# Design review: an antibody Fv against an OmpR/PhoB-type domain

The starting design is an antibody Fv modelled against the loops and strands of an OmpR/PhoB-type domain-containing protein from Bacillales. Its heavy chain (HC) and light chain (LC) are each numbered sequentially.

Target: MYLDKDCYLDVSQEVLVKRGLRIHFSRIQFRILERLAQDICRPVSSEEIIAYAWGPHSLVSKDELYVYINRIRNRLEDNPKKPKYLLSVRGYGYILFQRVKDTDLLKKH

Starting design: VH: QVQLQESGPGLVKPSQTLSLTCSFSGFSLSDSLMGVGWIRQPSGKGLEWLAHIYYRDGKDYNPSLKSRLTISKDTSKNQVSLKITSVTAADTAVYFCARTVLPADYFQSWGQGTLVTVSS VL: DIQMTQSTSSLSASVGDRVTITCRASQSISEDLNWYQQKPGKAVKLLIYWADYLESGVPSRFSGSGSGTDYTLTISSLQQEDFATYFCQQDIDDPLTFGQGTKLEIK

In silico complex, binder last:
């Protein structure tokens, strides 16, 4: 799954290929990405992400999820302080975007 | 289709609060991907980004102006408001509102702008 | 803050000319560079986003290119309606910043 011209998420191998470099994620980090990728370009609630990544009965808080999101951003984003792929939806959860011409989000909406 | 229009007081005295309204059509801030931003252009100067508001009240402000800016929305009226406190002559500009669609922080559709003059 | 510099403030050209407008960032912006057209009395119009993606409804004579710190907007065959001021803008870091503009005038 391409997120950008030179940014590819390989779900089967659990890696990100960015500008030709293979970047591995921890199991939890990758499960978060995997859940978001299942609904690419659509928001996913923090509760759904937590249930998928840690299990449906997990006591993981939204603050702990935020720590993992930041770790993912540090590997995924060109500027982790202003993300372009893994964005927060305040009061709800997170969204993973593709930055390609066929993903004009205005037209999809 | 998508249209935005700014409205403002035209003239504001120094130290007062400047209030601006962006009225729009063709989209809604109840949509999780939509945002509205404010940009200003002082006479003979460049464009300056001020603030942005998203679905569910996510807000971003220009750090240099953050203490003086308040952005808010009324989703049912398709309106976004911007307030700038303690205005000076440096706040004289044409003020634009513009729509963004996530993940973008580029401005896809703009209003025509409204001139605000700060003068005693 | 990331400063955006358009070295040419005014450019004269004739209908049919190929025109290139340049924009330089004070640091690498990873192709997070957008181009706008401003005409007197009209709303600002987005032309190019993310360095080289053409906005829907923008004529194909407009194109963008560049990487790192150096970006260009090209109009392959200038039309009468293209006389306007053109701005670049970066969106990699806050605050969002714009170039000073390049005014394209008829000759």
């Amino acid at each position: 799954m391409y997120l950008d011209k030179d940014c590819y998420l390989d779900v089967s191998q659990e890696v990100l290929v960015k500008r030709g470099l293979r970047i591995h994620f921890s199991r939890i980090q990758f499960r978060i990405l995997e859940r978001l990728a299942q609904d690419i370009c659509r928001p996913v609630s923090s509760e759904e992400i937590i249930a998928y990544a840690w299990g449906p009965h997990s006591l993981v808080s939204k603050d702990e999820l935020y720590v993992y999101i930041n770790r993912i951003r540090n590997r995924l984003e060109d500027n982790p302080k202003k993300p372009k792929y893994l964005l927060s939806v305040r009061g709800y959860g997170y969204i993973l975007f593709q930055r390609v011409k066929d993903t004009d989000l205005l037209k999809k909406h | 289709q998508v249209q935005l229009q700014e409205s403002g007081p035209g003239l504001v005295k120094p130290s007062q609060t400047l209030s601006l309204t962006c009225s729009f059509s063709g989209f809604s801030l109840s949509d999780s991907l939509m945002g509205v931003g404010w940009i200003r252009q002082p006479s003979g100067k460049g464009l300056e980004w001020l603030a942005h508001i998203y679905y569910r009240d996510g807000k971003d402000y220009n750090p240099s102006l953050k203490s003086r800016l308040t952005i808010s929305k009324d989703t049912s009226k398709n309106q976004v408001s911007l307030k700038i406190t303690s205005v000076t002559a440096a706040d004289t500009a044409v003020y634009f509102c513009a729509r963004t669609v996530l993940p973008a922080d580029y401005f896809q559709s703009w209003g025509q702008g409204t001139l605000v003059t700060v003068s005693s | 803050d990331i400063q955006m510099t358009q070295s040419t403030s005014s450019l004269s050209a004739s209908v049919g000319d190929r025109v290139t407008i340049t924009c330089r960032a004070s640091q690498s912006i990873s192709e997070d560079l957008n181009w706008y057209q401003q005409k007197p009395g009209k709303a600002v119009k987005l032309l190019i986003y993310w360095a080289d993606y053409l906005e829907s409804g923008v004529p194909s004579r407009f194109s963008g290119s560049g990487s790192g710190t150096d970006y260009t907007l090209t109009i392959s065959s200038l039309q009468q309606e293209d006389f306007a001021t053109y701005f670049c803008q970066q969106d990699i870091d806050d605050p969002l910043t714009f170039g000073q503009g390049t005014k394209l005038e008829i000759k």

HC Leu33, Leu102 and Pro103 cover a hydrophobic patch at target Leu87 and Phe97, while HC Tyr55 and Arg56 meet target Val89 and Tyr92. Binder aspartates pair with target Lys5, Lys82, Lys84 and Arg99, and CDR-L3 hydrogen-bonds to target Asn79.

All structures and binding effects described here come from computational prediction, not laboratory measurement.

## 1. LC aspartate 52 to asparagine

LC Asp52, in CDR-L2, forms a salt bridge with target Lys5. The asparagine variant is predicted to bind worse than the starting design, which remains the current lead. Its pose is uncertain, but asparagine keeps the shape and removes the charge, suggesting that the charge matters.

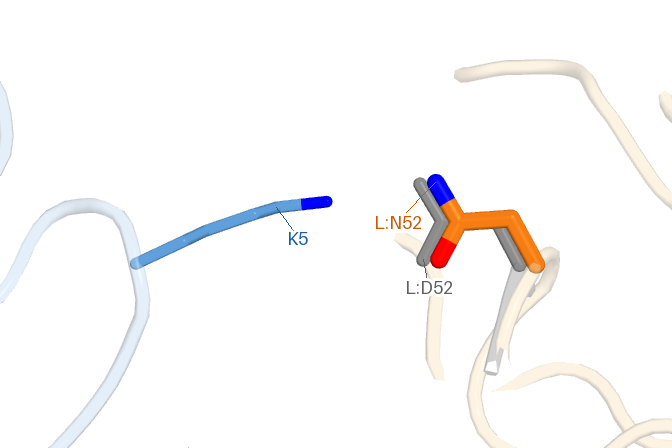
LC aspartate 52 (gray) to asparagine (orange), with target Lys5 (blue). The close-ups each come from a single predicted structure, whose polar contacts are dashed; some don't hold up in repeat predictions, and the text doesn't count them.

## 2. HC arginine 99 to methionine

HC Arg99, in CDR-H3, makes no consistent target contact. With methionine introduced, predicted affinity holds steady, and arginine stays. Methionine also fails to engage the target, which may explain the indifference.

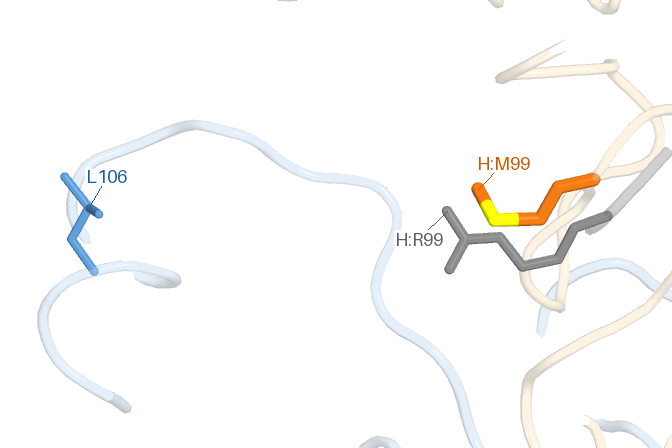
HC arginine 99 to methionine, with target Leu106.

## 3. HC proline 103 to valine

HC Pro103, in CDR-H3, rests against target Lys84, Leu87 and Phe97. With valine included, the binder is expected to fall far short of the current lead, so proline stays. No reliable pose emerges. Since valine is also hydrophobic, proline's ring shape or backbone restraint probably matters.

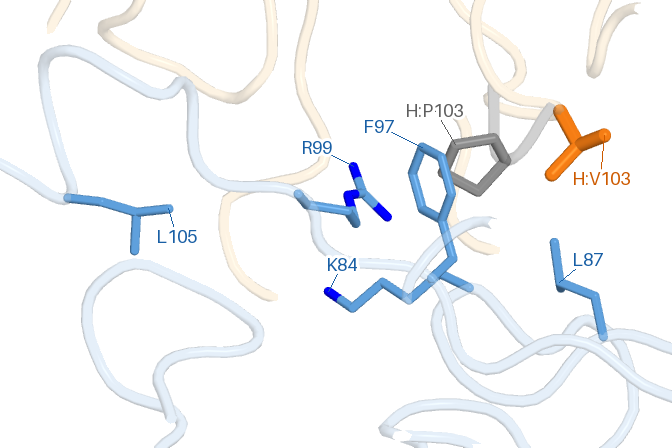
HC proline 103 to valine, with target Lys84, Leu87 and Phe97.

## 4. HC alanine 104 to aspartate

HC Ala104, in CDR-H3, has no lasting contact with the target. Following the mutation, the binder is predicted to bind more strongly and becomes the current lead. The aspartate forms a salt bridge with target Arg99, which likely outweighs the lost packing of LC Tyr53 against target Lys5.

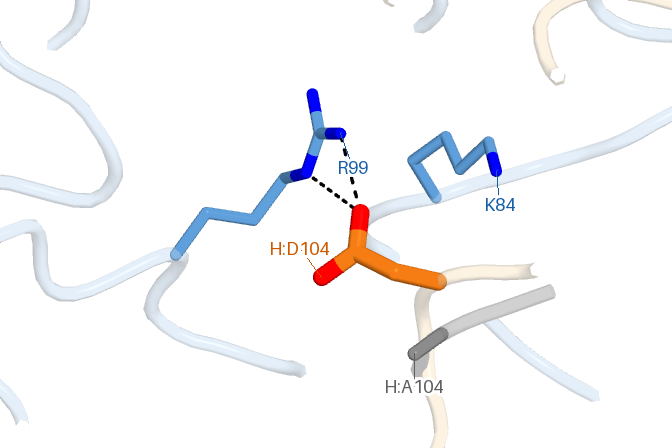
HC alanine 104 to aspartate, with target Lys84 and Arg99.

## 5. HC glycine 58 to glutamate

HC Gly58, in CDR-H2, grazes target Arg90. The glutamate variant is predicted to bind better and is carried forward. Glutamate also only grazes that arginine, while HC Pro103 gains a backbone hydrogen bond to target Lys84 and loses packing against target Arg99. Longer-range charge attraction may help, but the contacts give no clear explanation.

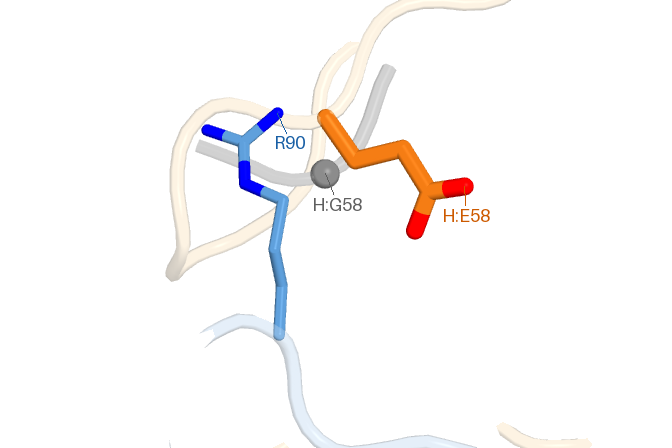
HC glycine 58 to glutamate, with target Arg90.

## 6. LC aspartate 94 to lysine

LC Asp94, in CDR-L3, lies against target Lys82 in a salt bridge. With lysine introduced, predicted affinity falls sharply, and the mutation is dropped. The variant cannot be placed reliably; replacing an ion pair with two positive charges is the likely cause.

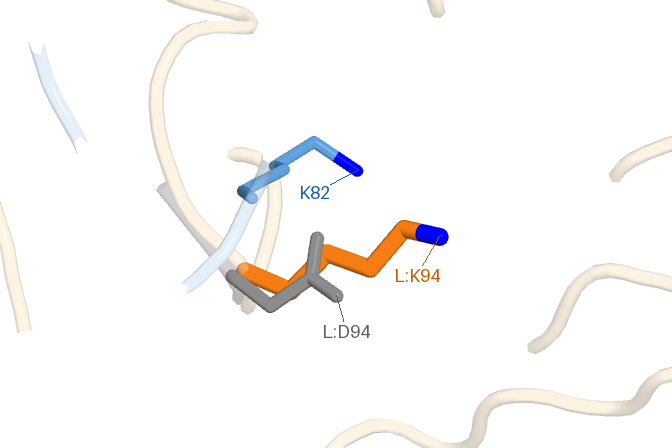
LC aspartate 94 to lysine, overlaid on the earlier design's pose, with target Lys82.

## 7. LC isoleucine 92 to phenylalanine

LC Ile92, in CDR-L3, meets target Asn79 through packing and a backbone hydrogen bond. Carrying phenylalanine, the binder is expected to outbind the current lead, and replaces it. The ring keeps both contacts and also reaches target Asp78. Broader coverage of this loop plausibly helps, although HC Pro103 loses its hydrogen bond to target Lys84.

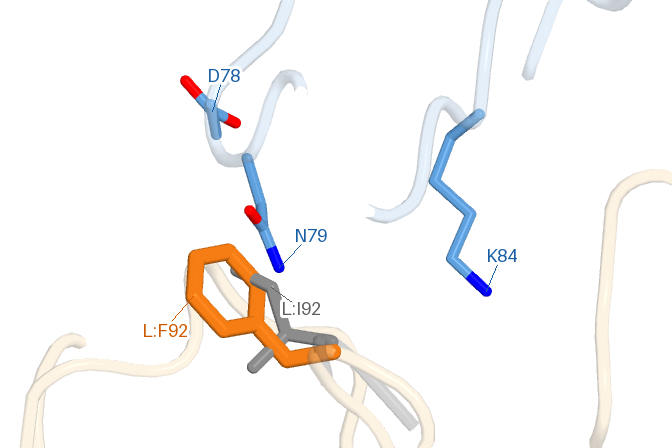
LC isoleucine 92 to phenylalanine, with target Asp78, Asn79 and Lys84.

## 8. LC tyrosine 49 to glycine

LC Tyr49, a framework residue, brushes target Lys101. Following the mutation, modelled binding is weaker, so tyrosine stays. Glycine makes no stable contact, and LC Tyr53 loses its packing against target Asp104, though polar contacts to target Arg90 and Lys101 appear elsewhere. The missing ring may have supported CDR-L2.

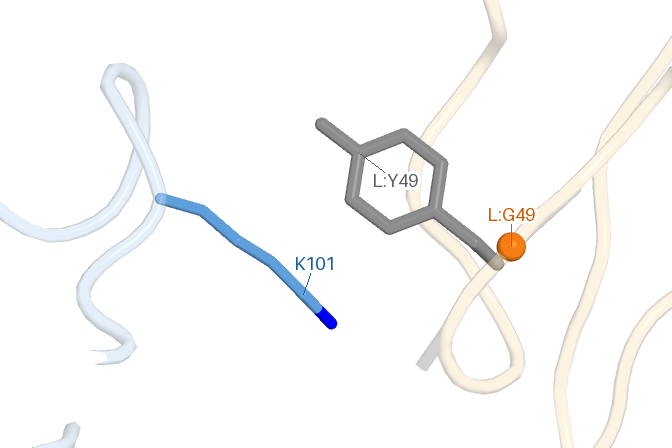
LC tyrosine 49 to glycine, with target Lys101.

## 9. LC aspartate 52 to glutamate

In the current lead, LC Asp52 only skims target Lys5. The glutamate variant is predicted to bind about as well and is not adopted. It forms a salt bridge with that lysine, and LC Tyr49 gains a hydrogen bond to target Lys101. Together with the asparagine result, this suggests that charge matters more than length here.

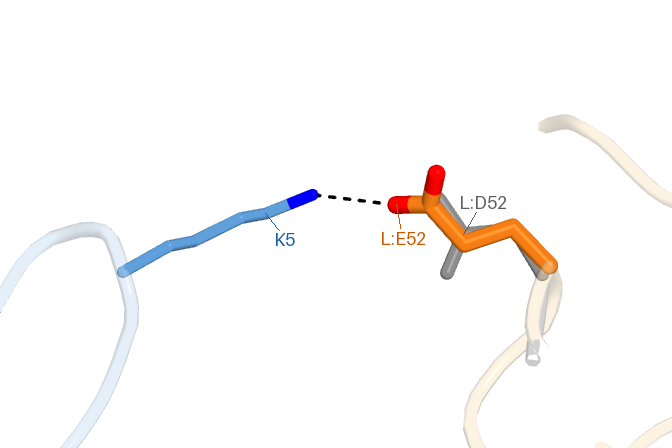
LC aspartate 52 to glutamate, with target Lys5.

## 10. LC tyrosine 53 to lysine

LC Tyr53, in CDR-L2, leans on target Lys101 and Asp104, hydrogen-bonding to the latter. With lysine introduced, computed affinity is about level, and tyrosine stays. Lysine holds no persistent contact, so the tyrosine's interactions seem to add little overall.

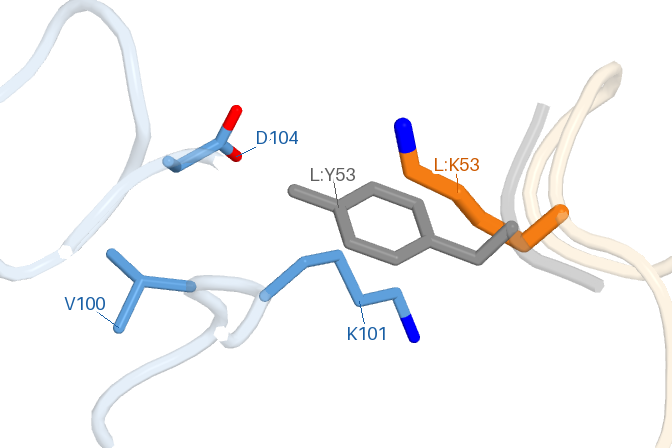
LC tyrosine 53 to lysine, with target Val100, Lys101 and Asp104.

## 11. LC phenylalanine 92 to tryptophan

LC Phe92 covers target Asp78 and Asn79. With tryptophan in place, the binder is expected to underperform the current lead, which stands. Contacts with target Asn79 survive, and LC Asp93 gains a salt bridge to target Lys81. However, packing against target Asp78 disappears, as does that between HC Asp105 and target Lys82. The larger ring probably fits this loop less well.

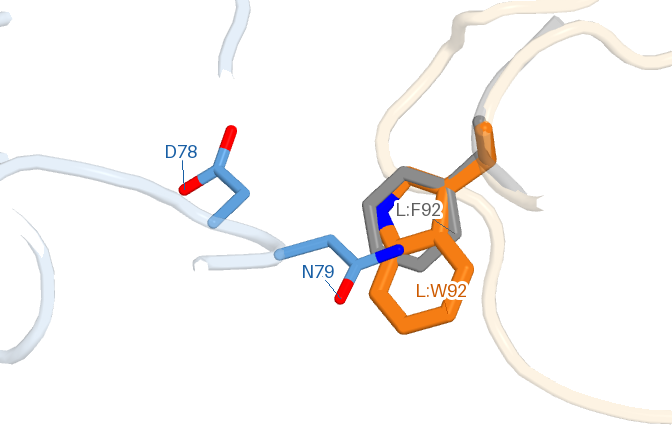
LC phenylalanine 92 to tryptophan, with target Asp78 and Asn79.

## 12. HC serine 32 to leucine

HC Ser32, in CDR-H1, has no regular partner on the target. Following the mutation, predicted binding is stronger, and the variant becomes the current lead. Leucine settles against target Pro43, likely extending the hydrophobic interface, although HC Arg56 loses contact with target Val89.

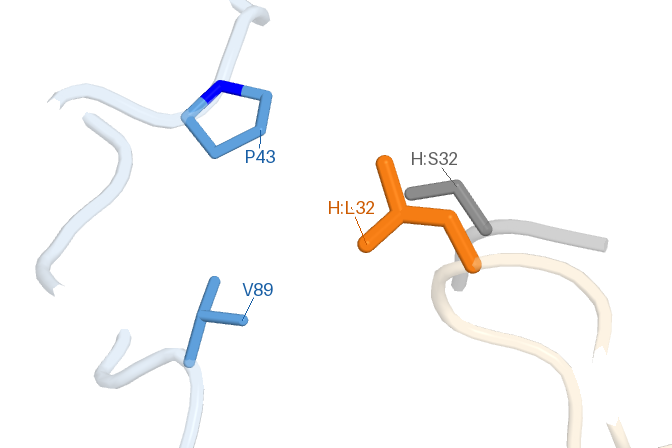
HC serine 32 to leucine, with target Pro43 and Val89.

## 13. HC proline 103 to glutamate

HC Pro103 still sits against target Lys84, Leu87 and Phe97. The glutamate variant is predicted to bind far worse and is set aside. Glutamate retains only a glancing contact with target Leu87, and HC Asp104 loses its salt bridge to target Arg99, though HC Leu102 gains packing against target Phe97. As with valine, losing proline's shape is the likely problem, perhaps compounded by charge on a hydrophobic patch.

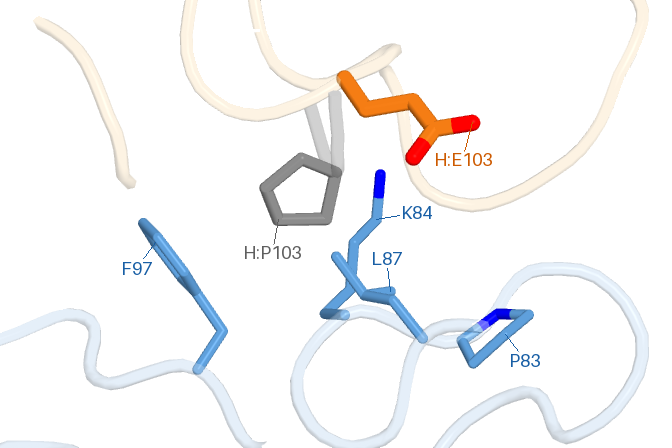
HC proline 103 to glutamate, with target Pro83, Lys84, Leu87 and Phe97.

## 14. HC leucine 33 to tryptophan

HC Leu33, in CDR-H1, contacts target Phe97. With tryptophan introduced, predicted affinity falls, so leucine stays. Tryptophan spreads across target Pro43, Val89, Ile95 and Phe97, but HC Leu32 loses its hold on that proline. Crowding a neighbor may cost more than the wider contact gains.

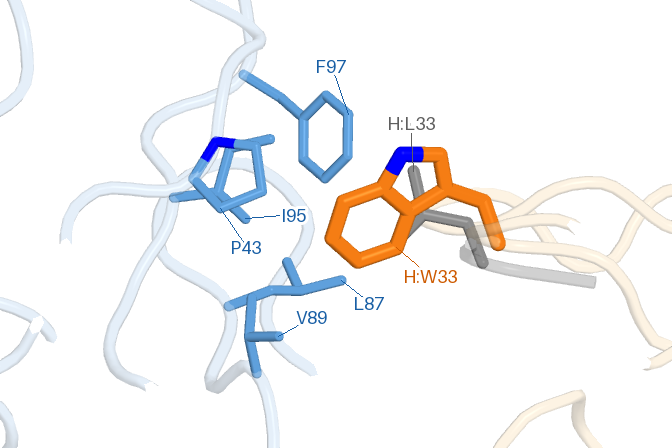
HC leucine 33 to tryptophan, with target Pro43, Val89, Ile95 and Phe97.

## 15. LC tyrosine 53 to lysine, with HC Leu32 present

LC Tyr53 still engages target Lys101 and Asp104. Carrying lysine, the binder is expected to track the current lead closely, and the mutation is not kept. Lysine scarcely reaches target Lys101, while HC Arg56 regains contact with target Val89. The position again appears tolerant.

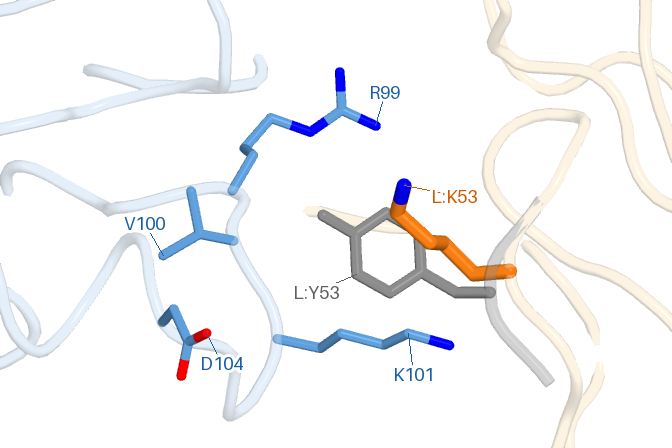
LC tyrosine 53 to lysine, with target Arg99, Val100, Lys101 and Asp104.

## 16. LC aspartate 93 to glutamate

LC Asp93, in CDR-L3, hydrogen-bonds to target Asn79 and forms a salt bridge with target Lys81. Following the mutation, modelled binding is about as strong as before, and aspartate stays. Glutamate loses both interactions and only brushes target Asn79 and Lys82. The contacts do not explain this tolerance, though the retained charge might.

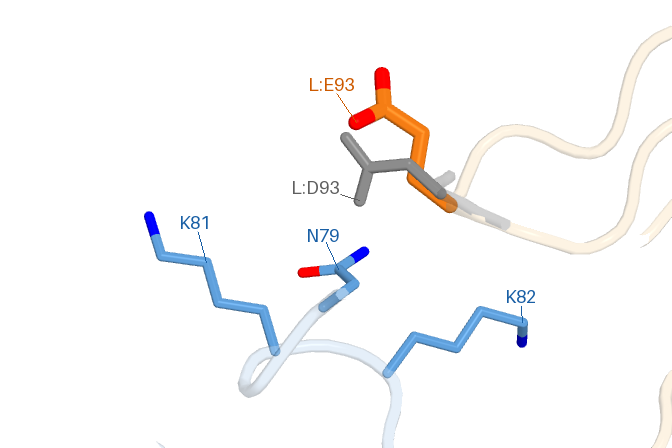
LC aspartate 93 to glutamate, with target Asn79, Lys81 and Lys82.

## 17. HC aspartate 104 to glutamate

HC Asp104 pairs with target Arg99. The glutamate variant is predicted to bind about equally well, leaving the current lead unchanged. The salt bridge persists, suggesting that either acid can reach the arginine.

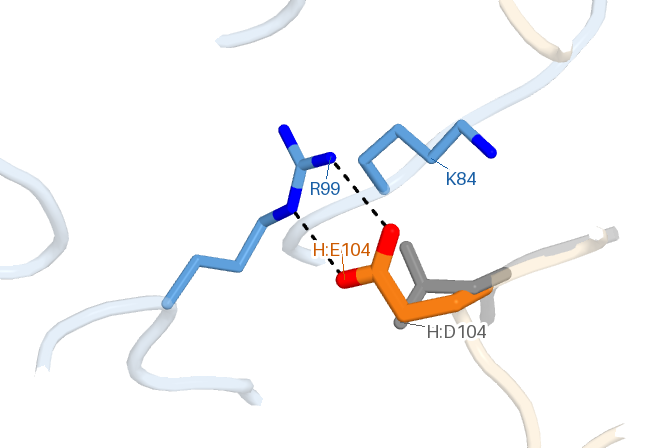
HC aspartate 104 to glutamate, with target Lys84 and Arg99.

## The best design and what the predictions favor

The best design comes from variant 12. It combines HC serine 32 to leucine, HC glycine 58 to glutamate, HC alanine 104 to aspartate and LC isoleucine 92 to phenylalanine. It is predicted to bind far better than the start, with a confidently modelled interface.

Final design: VH: QVQLQESGPGLVKPSQTLSLTCSFSGFSLSDLLMGVGWIRQPSGKGLEWLAHIYYRDEKDYNPSLKSRLTISKDTSKNQVSLKITSVTAADTAVYFCARTVLPDDYFQSWGQGTLVTVSS VL: DIQMTQSTSSLSASVGDRVTITCRASQSISEDLNWYQQKPGKAVKLLIYWADYLESGVPSRFSGSGSGTDYTLTISSLQQEDFATYFCQQDFDDPLTFGQGTKLEIK

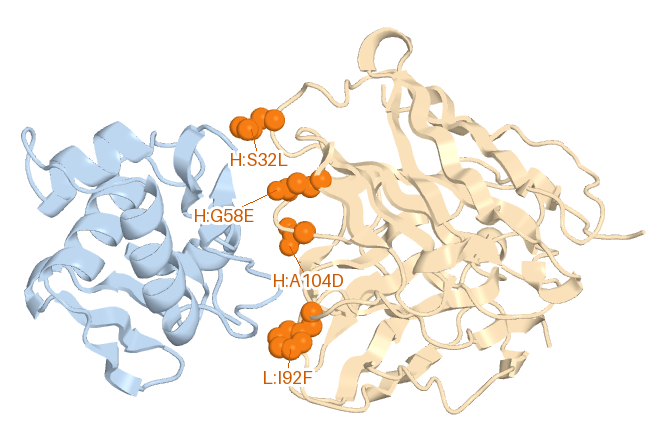
The final complex, with the target pale blue, the binder pale orange and side chains that differ from the start as orange spheres.

The predictions favor a closely fitted hydrophobic center: proline at HC 103 against target Leu87 and Phe97, with leucines at HC 32 and 33 against target Pro43 and Phe97. At LC 92, phenylalanine suits target Asp78 and Asn79 better than isoleucine or tryptophan.

Around that center, they favor acids facing the target's basic residues: LC 94 for Lys82, HC 104 for Arg99 and LC 52 for Lys5, with either acid serving at the last two. Glutamate is also preferred to glycine at HC 58, for less clear reasons. HC 99, LC 53 and LC 93 tolerate the substitutions tried.

The largest predicted losses come from replacing HC Pro103 or reversing the charge at LC 94. The predictions also argue against neutralizing LC 52, cutting LC Tyr49 back to glycine, and placing tryptophan at HC 33 or LC 92.